User: The target is a GAF domain-containing protein from Actinospica acidithermotolerans: MLGVDGVGVLLAHDGALDSVALASDESVYGLCALEAGGAPGPAAVSLDSGEIVRFALGQHDKRWPAYADALRASGGAGVIAIPADDGEHPGAMLLCQRRAVRLSAERLRLAGILATLLIETAVRGQAMRHLQAAIDSLGATMRRIDEEAPDDGVDTRG

The starting minibinder is: MKRDEEVEKAKKQLVDALFKYVELSGDDEDEIEEIIEAAEEKFDDSDDDDDDDDDDEDEIDWFLKFRKRLQKFVEKQAKKYKRRARRIFRLLLK

Structure prediction before any mutation:
Amino acid sequence: MLGVDGVGVLLAHDGALDSVALASDESVYGLCALEAGGAPGPAAVSLDSGEIVRFALGQHDKRWPAYADALRASGGAGVIAIPADDGEHPGAMLLCQRRAVRLSAERLRLAGILATLLIETAVRGQAMRHLQAAIDSLGATMRRIDEEAPDDGVDTRG
Amino acid sequence: MKRDEEVEKAKKQLVDALFKYVELSGDDEDEIEEIIEAAEEKFDDSDDDDDDDDDDEDEIDWFLKFRKRLQKFVEKQAKKYKRRARRIFRLLLK
């Protein structure tokens, strides 16, 4: 619909992007993971400034050399970072492009609305992952206790 | 002693994560409320006998049922949010 080639969403905690919440493919995940790991890049600047940030490979924009190398390796040529939050959970959306083309103001406005909806969805998905981890942890703890019990039936073979 | 503490810690972590989701969503999903009520009943109702150690199999059976119920809920919600994200991605991609 908007014609971008990849989409990623990062969530922030304590003013810094620290997790990749959603990614449309592995290449986008990798770009997002650089910034979630603390590398400078367009999504972090977008979060900090509250502005849309555009970055394209080329000689006239030399910001973020490591990010540019990763973008080139992914087969991309440009990204648009859009700040977003659902009123309580700040983050940024990353739109990846194989050709760095300008989006119209109308398309950027729609992308911003969709970014808010993606933040809401991502936060809830993260909560489900936290619940799943707690379920798994309880199950693992109970299984370990059963295996360590001296009377769990292993002597019945005598 | 340490084993009992590990189990209670894991149970509290699960309950805390569940309540945190309820606060986050701000919704009144009947299914999650039923799961919370079942957990509360187990922690309160089993105290009237409070020294029946030979009933550990009954406690394990309840735990397996509760965890299965919560697991189904988490799978259902995770699929819902994944599907929603995928639908929004289609609006953005191509």
């Amino acid at each position: 619909m908007l014609g971008v080639d990849g989409v990623g969403v990062l969530l922030a905690h304590d003013g810094a992007l620290d997790s990749v919440a959603l990614a449309s493919d592995e290449s986008v995940y990798g770009l997002c993971a650089l910034e979630a790991g603390g590398a400078p890049g367009p999504a972090a600047v977008s979060l900090d400034s509250g502005e849309i940030v555009r970055f394209a490979l080329g000689q006239h924009d030399k910001r973020w050399p490591a990010y540019a190398d990763a973008l080139r390796a992914s087969g991309g040529a440009g990204v648009i970072a859009i700040p977003a939050d659902d009123g309580e959970h700040p983050g940024a959306m990353l739109l990846c492009q194989r050709r760095a083309v300008r989006l119209s103001a109308e398309r950027l406005r729609l992308a911003g609305i969709l970014a808010t909806l993606l933040i809401e969805t991502a936060v809830r998905g993260q909560a489900m992952r936290h619940l799943q981890a707690a379920i798994d942890s309880l199950g693992a703890t109970m299984r370990r206790i059963d295996e360590e019990a001296p009377d769990d039936g292993v002597d019945t073979r005598g | 002693m340490k084993r009992d503490e590990e189990v209670e810690k894991a149970k509290k972590q699960l309950v805390d994560a569940l309540f945190k989701y309820v606060e986050l969503s701000g919704d009144d999903e009947d299914e999650i409320e039923e799961i919370i009520e079942a957990a509360e009943e187990k922690f309160d109702d089993s105290d009237d006998d409070d020294d029946d150690d030979d009933d550990d199999e009954d406690e394990i059976d309840w735990f397996l049922k509760f965890r299965k119920r919560l697991q189904k809920f988490v799978e259902k919600q995770a699929k819902k949010y994944k599907r929603r994200a995928r639908r929004i991605f289609r609006l953005l991609l191509k």

Where do they meet?

Advisor: Binder helices 1 and 3 lie along the target's helical stretch from L114 to E148, while the binder's tail meets target residues M1 to V7. All structures and outcomes here come from computation, not experiment. Mutations are always in the binder, and the partners they touch belong to the target.

User: What do R3L, A17N and R90K do? R3 touches I145 and hydrogen-bonds to E148's backbone, A17 meets L131, and R90 grazes M1.

Advisor: Computed binding is unchanged, so the parent sequence stays. L3 keeps I145 without the hydrogen bond, N17 adds H130, and K90 remains peripheral.

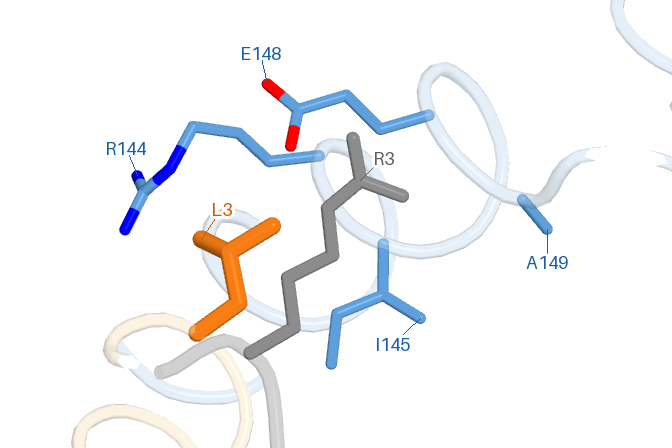
R3L near target R144, I145 and E148, with the old side chain gray, the new orange and target residues blue. Throughout, dashed lines are the polar contacts of just the one model drawn; the text follows the consensus of the predictions, so the two can differ.

User: And Y21F with L24T? Y21 rests against M128 and L131, L24 against V123 and R124.

Advisor: This variant scores far below the parent sequence. F21 adds A127, T24 trades R124 for A127, and binder V74 and R84 lose I135 and T121, respectively. These modest shifts don't explain such a drop.

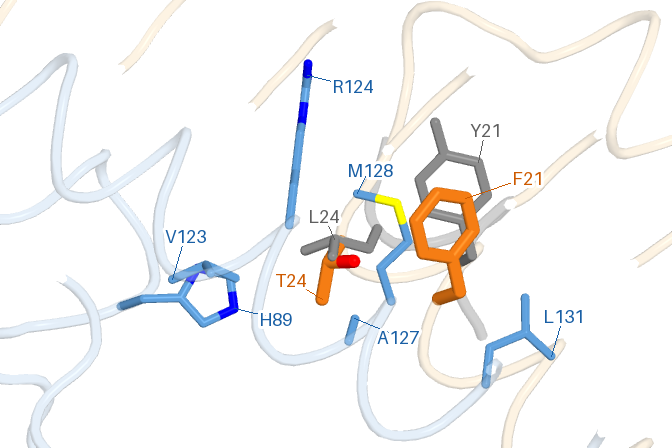
Y21F and L24T near target V123, R124, A127, M128 and L131.

User: What about M1S, L91K and K94N? Binder M1 has no steady partner. L91 touches L114 and pairs backbones with L2, while K94 pairs with target M1 and V4.

Advisor: It outperforms in silico and becomes the parent sequence. S1 stays free, K91 keeps leucine's contacts and adds a backbone bond to target M1, and N94 keeps V4 while meeting G3. The tail may sit better, though no mutation is isolated.

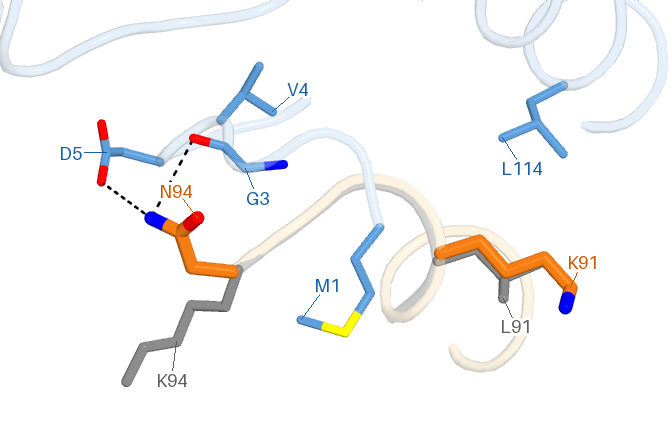
K94N and L91K near target M1, G3, V4 and L114.

User: How about R3L, L70A and K91L? R3 meets I145 and E148, L70 touches L131 and I135, and K91 meets M1, L2 and L114.

Advisor: Computed binding goes down. L3 keeps only I145, L91 retains lysine's contacts, and A70 loses L131. Thinner hydrophobic packing at 70 is a plausible cause.

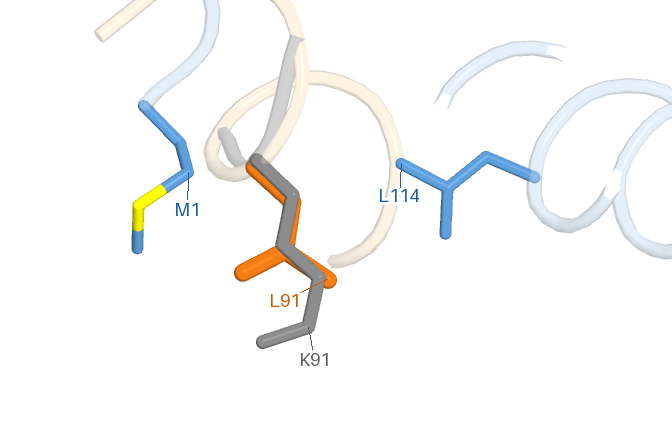
K91L near target M1 and L114.

User: What of A10G, I88R and R90G? A10 touches L138, I88 sits among L114, L117 and L118, and R90 brushes M1.

Advisor: It underperforms badly in silico, with no reliable bound arrangement. Arginine probably suits that leucine patch poorly, and the glycines may loosen the helices.

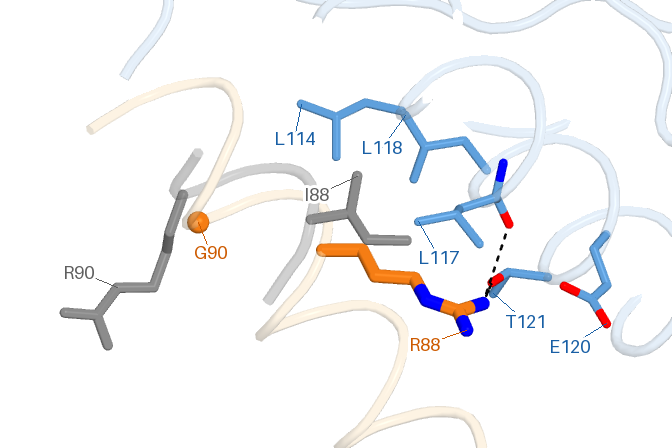
I88R and R90G with target L114, L117, L118 and T121.

User: Then L64R and A85V? L64 has no lasting partner, and A85 touches L22.

Advisor: This pair is predicted to bind more tightly and is carried forward. R64 lies against M142 and forms a salt bridge with D146, V85 keeps L22, and binder A78 gains M128. The new charge pair and the bulkier valine could both help.

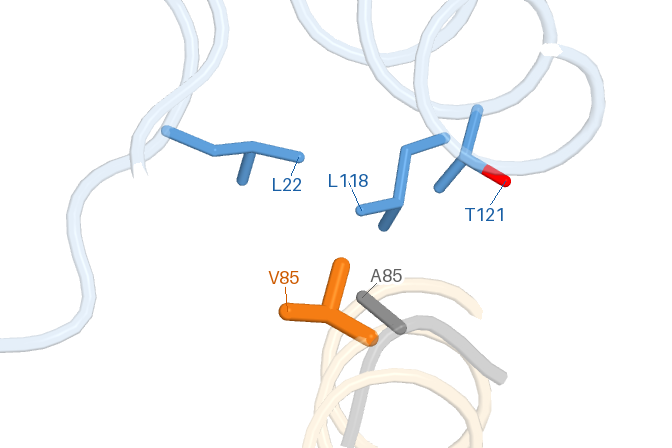
A85V near target L22, L118 and T121.

User: What happens with L14F and L93N? L14 touches A134 and I135, and L93 covers target V4 through V7.

Advisor: The variant comes out far behind in the prediction, with no trustworthy placement on the target. Phenylalanine may crowd the helices, or asparagine may be too polar for the tail's site.

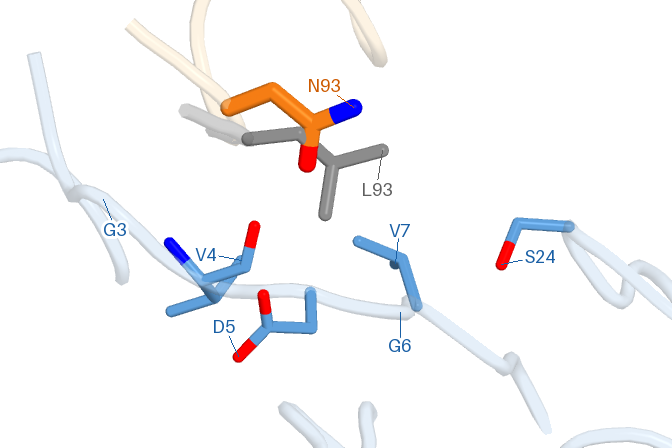
L93N near target V4, D5, G6 and V7.

User: And R3L with V7L? Binder R3 and V7 both touch I145.

Advisor: Computed binding goes up, making this the parent sequence. L3 reaches R144, I145 and E148, while L7 spans T141, M142 and I145. Earlier variants with R3L brought no gain, so the longer hydrophobic side chain at 7 probably matters, alone or with L3.

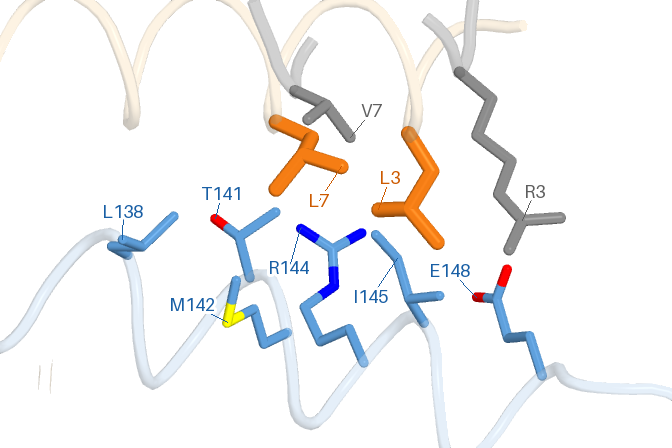
R3L and V7L near target T141, M142, R144, I145 and E148, with the old binder laid onto the new pose.

User: How do A17N, D56Q and L93V fare? A17 meets L131, D56 has no steady partner, and L93 covers target V4 through V7.

Advisor: They draw level in the prediction, leaving the parent sequence in place. N17 adds H130 and A134, Q56 stays free, and V93 loses V4. A smaller hydrophobic residue seems adequate at 93.

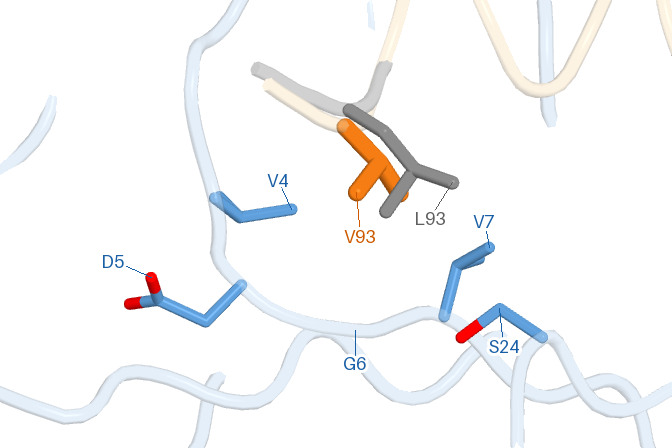
L93V near target V4, D5, G6 and V7.

User: Suppose A17N and L93V come with L14V, where leucine touches A134 and I135?

Advisor: Computed binding holds steady, and nothing is kept. V14 trades I135 for L138, N17 adds H130, and V93 retains only G6 and V7. Position 14 apparently tolerates shrinking.

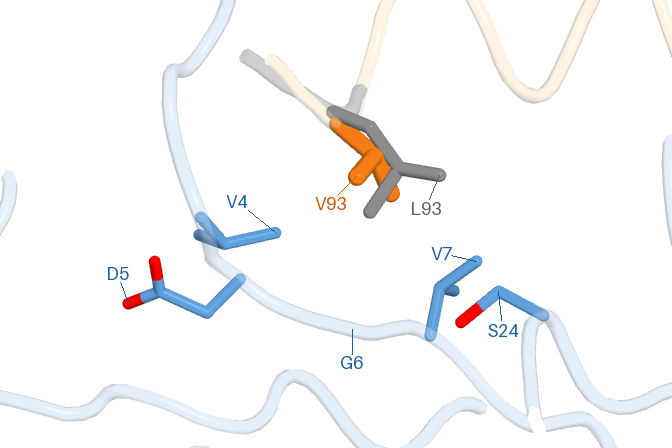
L93V beside target G6, V7 and S24.

User: What about L24V, R64K and F89A? L24 meets V123 and R124's backbone, R64 meets M142 and D146, and F89 sits among target V7, A23, S24 and L118.

Advisor: The variant is predicted to bind more weakly. V24 keeps only V123, K64 preserves the salt bridge, and A89 merely brushes V7. Emptying the aromatic ring's pocket is the likeliest cause.

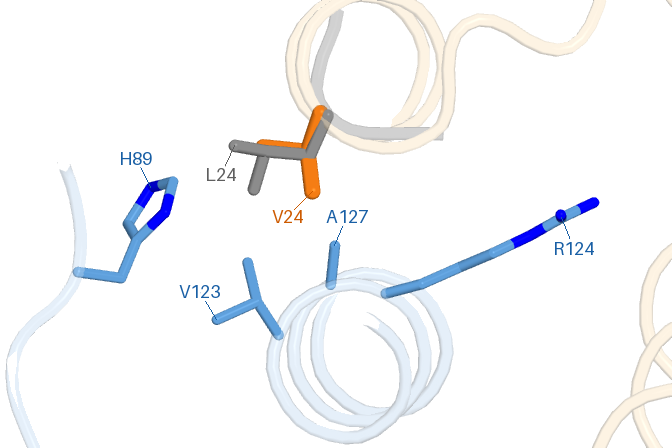
L24V near target V123, R124 and A127.

User: And Q71K with V74P? Q71 hydrogen-bonds to Q132 and touches I135, while V74 contacts M128, L131, Q132 and I135.

Advisor: Computed binding falls sharply. K71 loses the hydrogen bond and only skims I135. P74 keeps valine's partners, but proline cannot donate a backbone hydrogen bond and may distort helix 3.

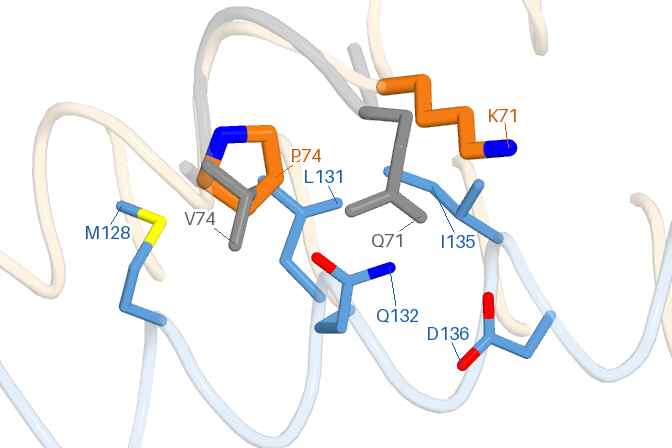
V74P and Q71K near target M128, L131, Q132 and I135.

User: What do F63A and Y81H do? F63 touches L138, and Y81 lies over T121, G125 and M128.

Advisor: They tie with the parent sequence in silico and are not adopted. A63 grazes L138 and M142, and H81 loses G125. The ring at 63 appears dispensable.

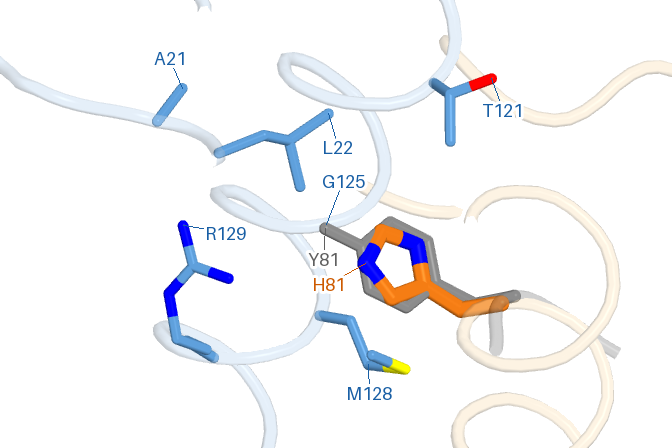
Y81H near target T121, G125 and M128.

User: And Y81H with L14V, replacing the leucine against A134 and I135?

Advisor: The prediction is again about even, so the parent sequence stands. V14 shifts from I135 to L138, and H81 holds T121 and M128. A smaller ring seems sufficient at 81.

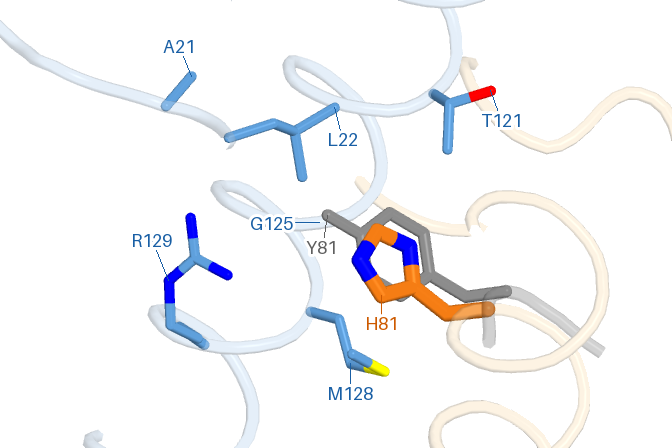
Y81H beside target L22, T121 and M128.

User: How about L3I and L92I? L3 touches R144, I145 and E148. L92 nestles among target L2, V7, M93 and L114, pairing backbones with G3 and V4.

Advisor: Computed binding hardly moves, and neither is kept. I3 loses E148 and I92 loses M93, but preserved hydrophobicity and backbone bonds probably suffice.

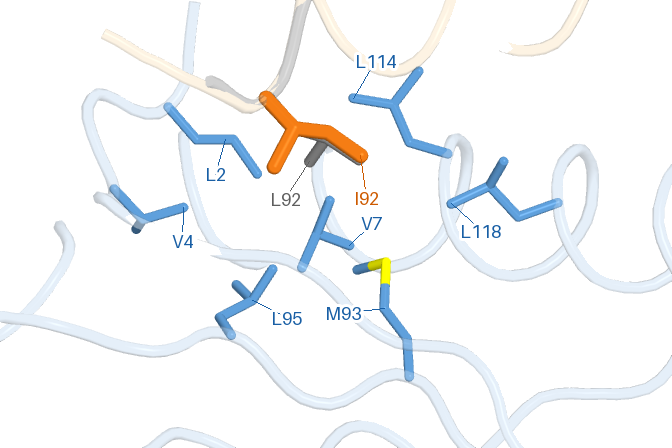
L92I near target L2, V7, M93 and L114.

User: What of A17D and L93F? A17 touches L131, and L93 covers target V4 through V7.

Advisor: The variant scores alongside the parent sequence, which stays. D17 adds H130 and A134. F93 adds S24, while binder K91 and L92 lose backbone bonds, so gains and losses may cancel.

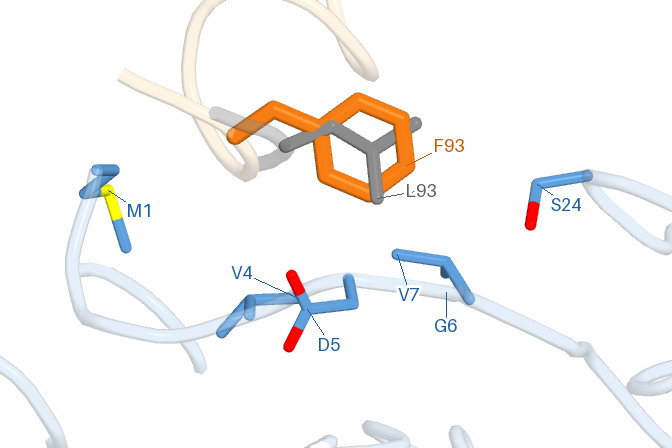
L93F near target V4, D5, V7 and S24.

User: And A17N with Y21F? A17 meets L131, while Y21 now touches A127 and M128.

Advisor: There is no real change in silico, and neither carries forward. N17 adds H130 and A134, and F21 adds L131. The tyrosine hydroxyl looks unnecessary here.

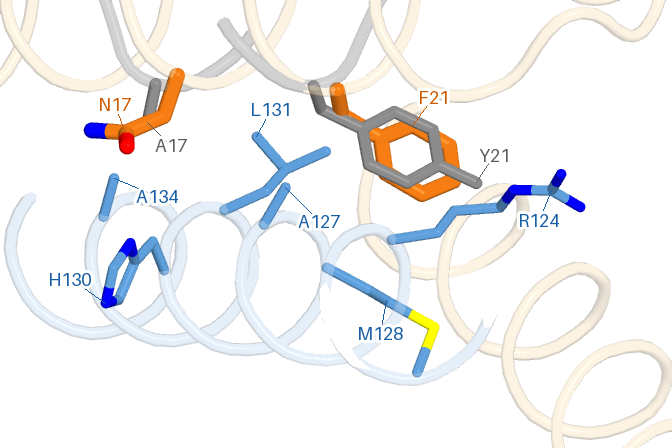
Y21F and A17N near target A127, M128, H130, L131 and A134.

User: What about L7F, L24T and R64K? L7 touches T141, M142 and I145, L24 meets V123 and R124, and R64 meets M142 and D146.

Advisor: Predicted binding is comparable, so the parent sequence remains. F7 adds L138, T24 trades R124 for A127, and K64 keeps both partners. Y21F and L24T each appear tolerable in these variants, so their earlier joint drop may depend on the pairing or the older background.

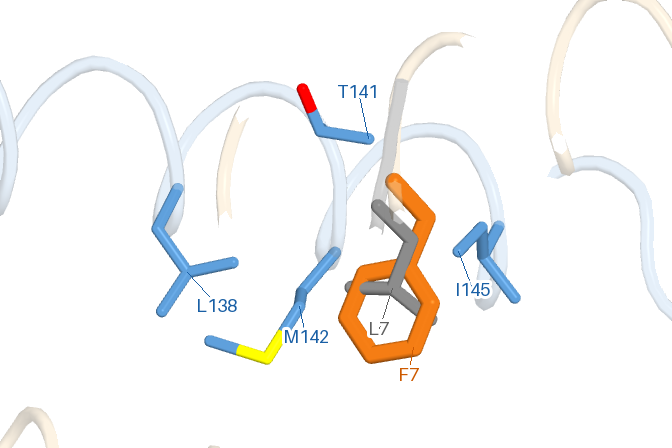
L7F near target L138, T141, M142 and I145.

User: Which design is best overall?

Advisor: The one carrying M1S, R3L, V7L, L64R, A85V, L91K and K94N. It scores far above the start, with a confidently predicted interface: SKLDEELEKAKKQLVDALFKYVELSGDDEDEIEEIIEAAEEKFDDSDDDDDDDDDDEDEIDWFRKFRKRLQKFVEKQAKKYKRRVRRIFRKLLN

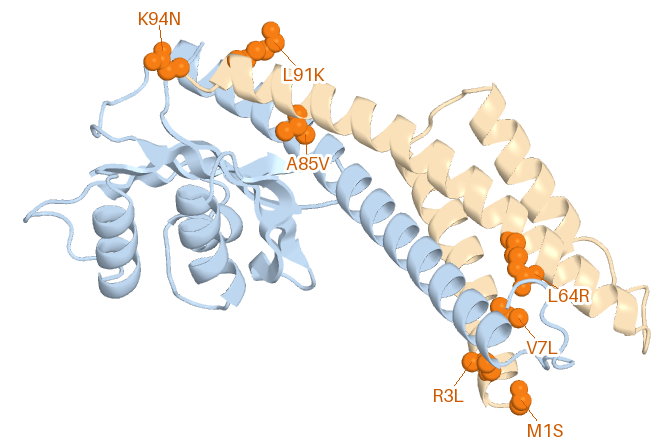
The final complex, with the target pale blue, the binder pale orange and side chains that differ from the start as orange spheres.

User: What does this target want from a binder?

Advisor: The predictions favor a hydrophobic stripe along the target's helical stretch: leucine or phenylalanine at binder position 7 against M142 and I145, L70 and V74 around I135, and I88 on the leucine patch. They also favor F89 in its pocket, a positive charge at 64 facing D146, and a tail that pairs backbones with the target's first residues, with hydrophobic side chains at 92 and 93. Binder positions 17, 63 and 81 look more permissive.

The changes to avoid, each inferred from combined mutations, are glycine or proline within the helices, charge at 88, alanine at 70 or 89, bulk at 14, loss of Q71's hydrogen bond and a polar residue at 93.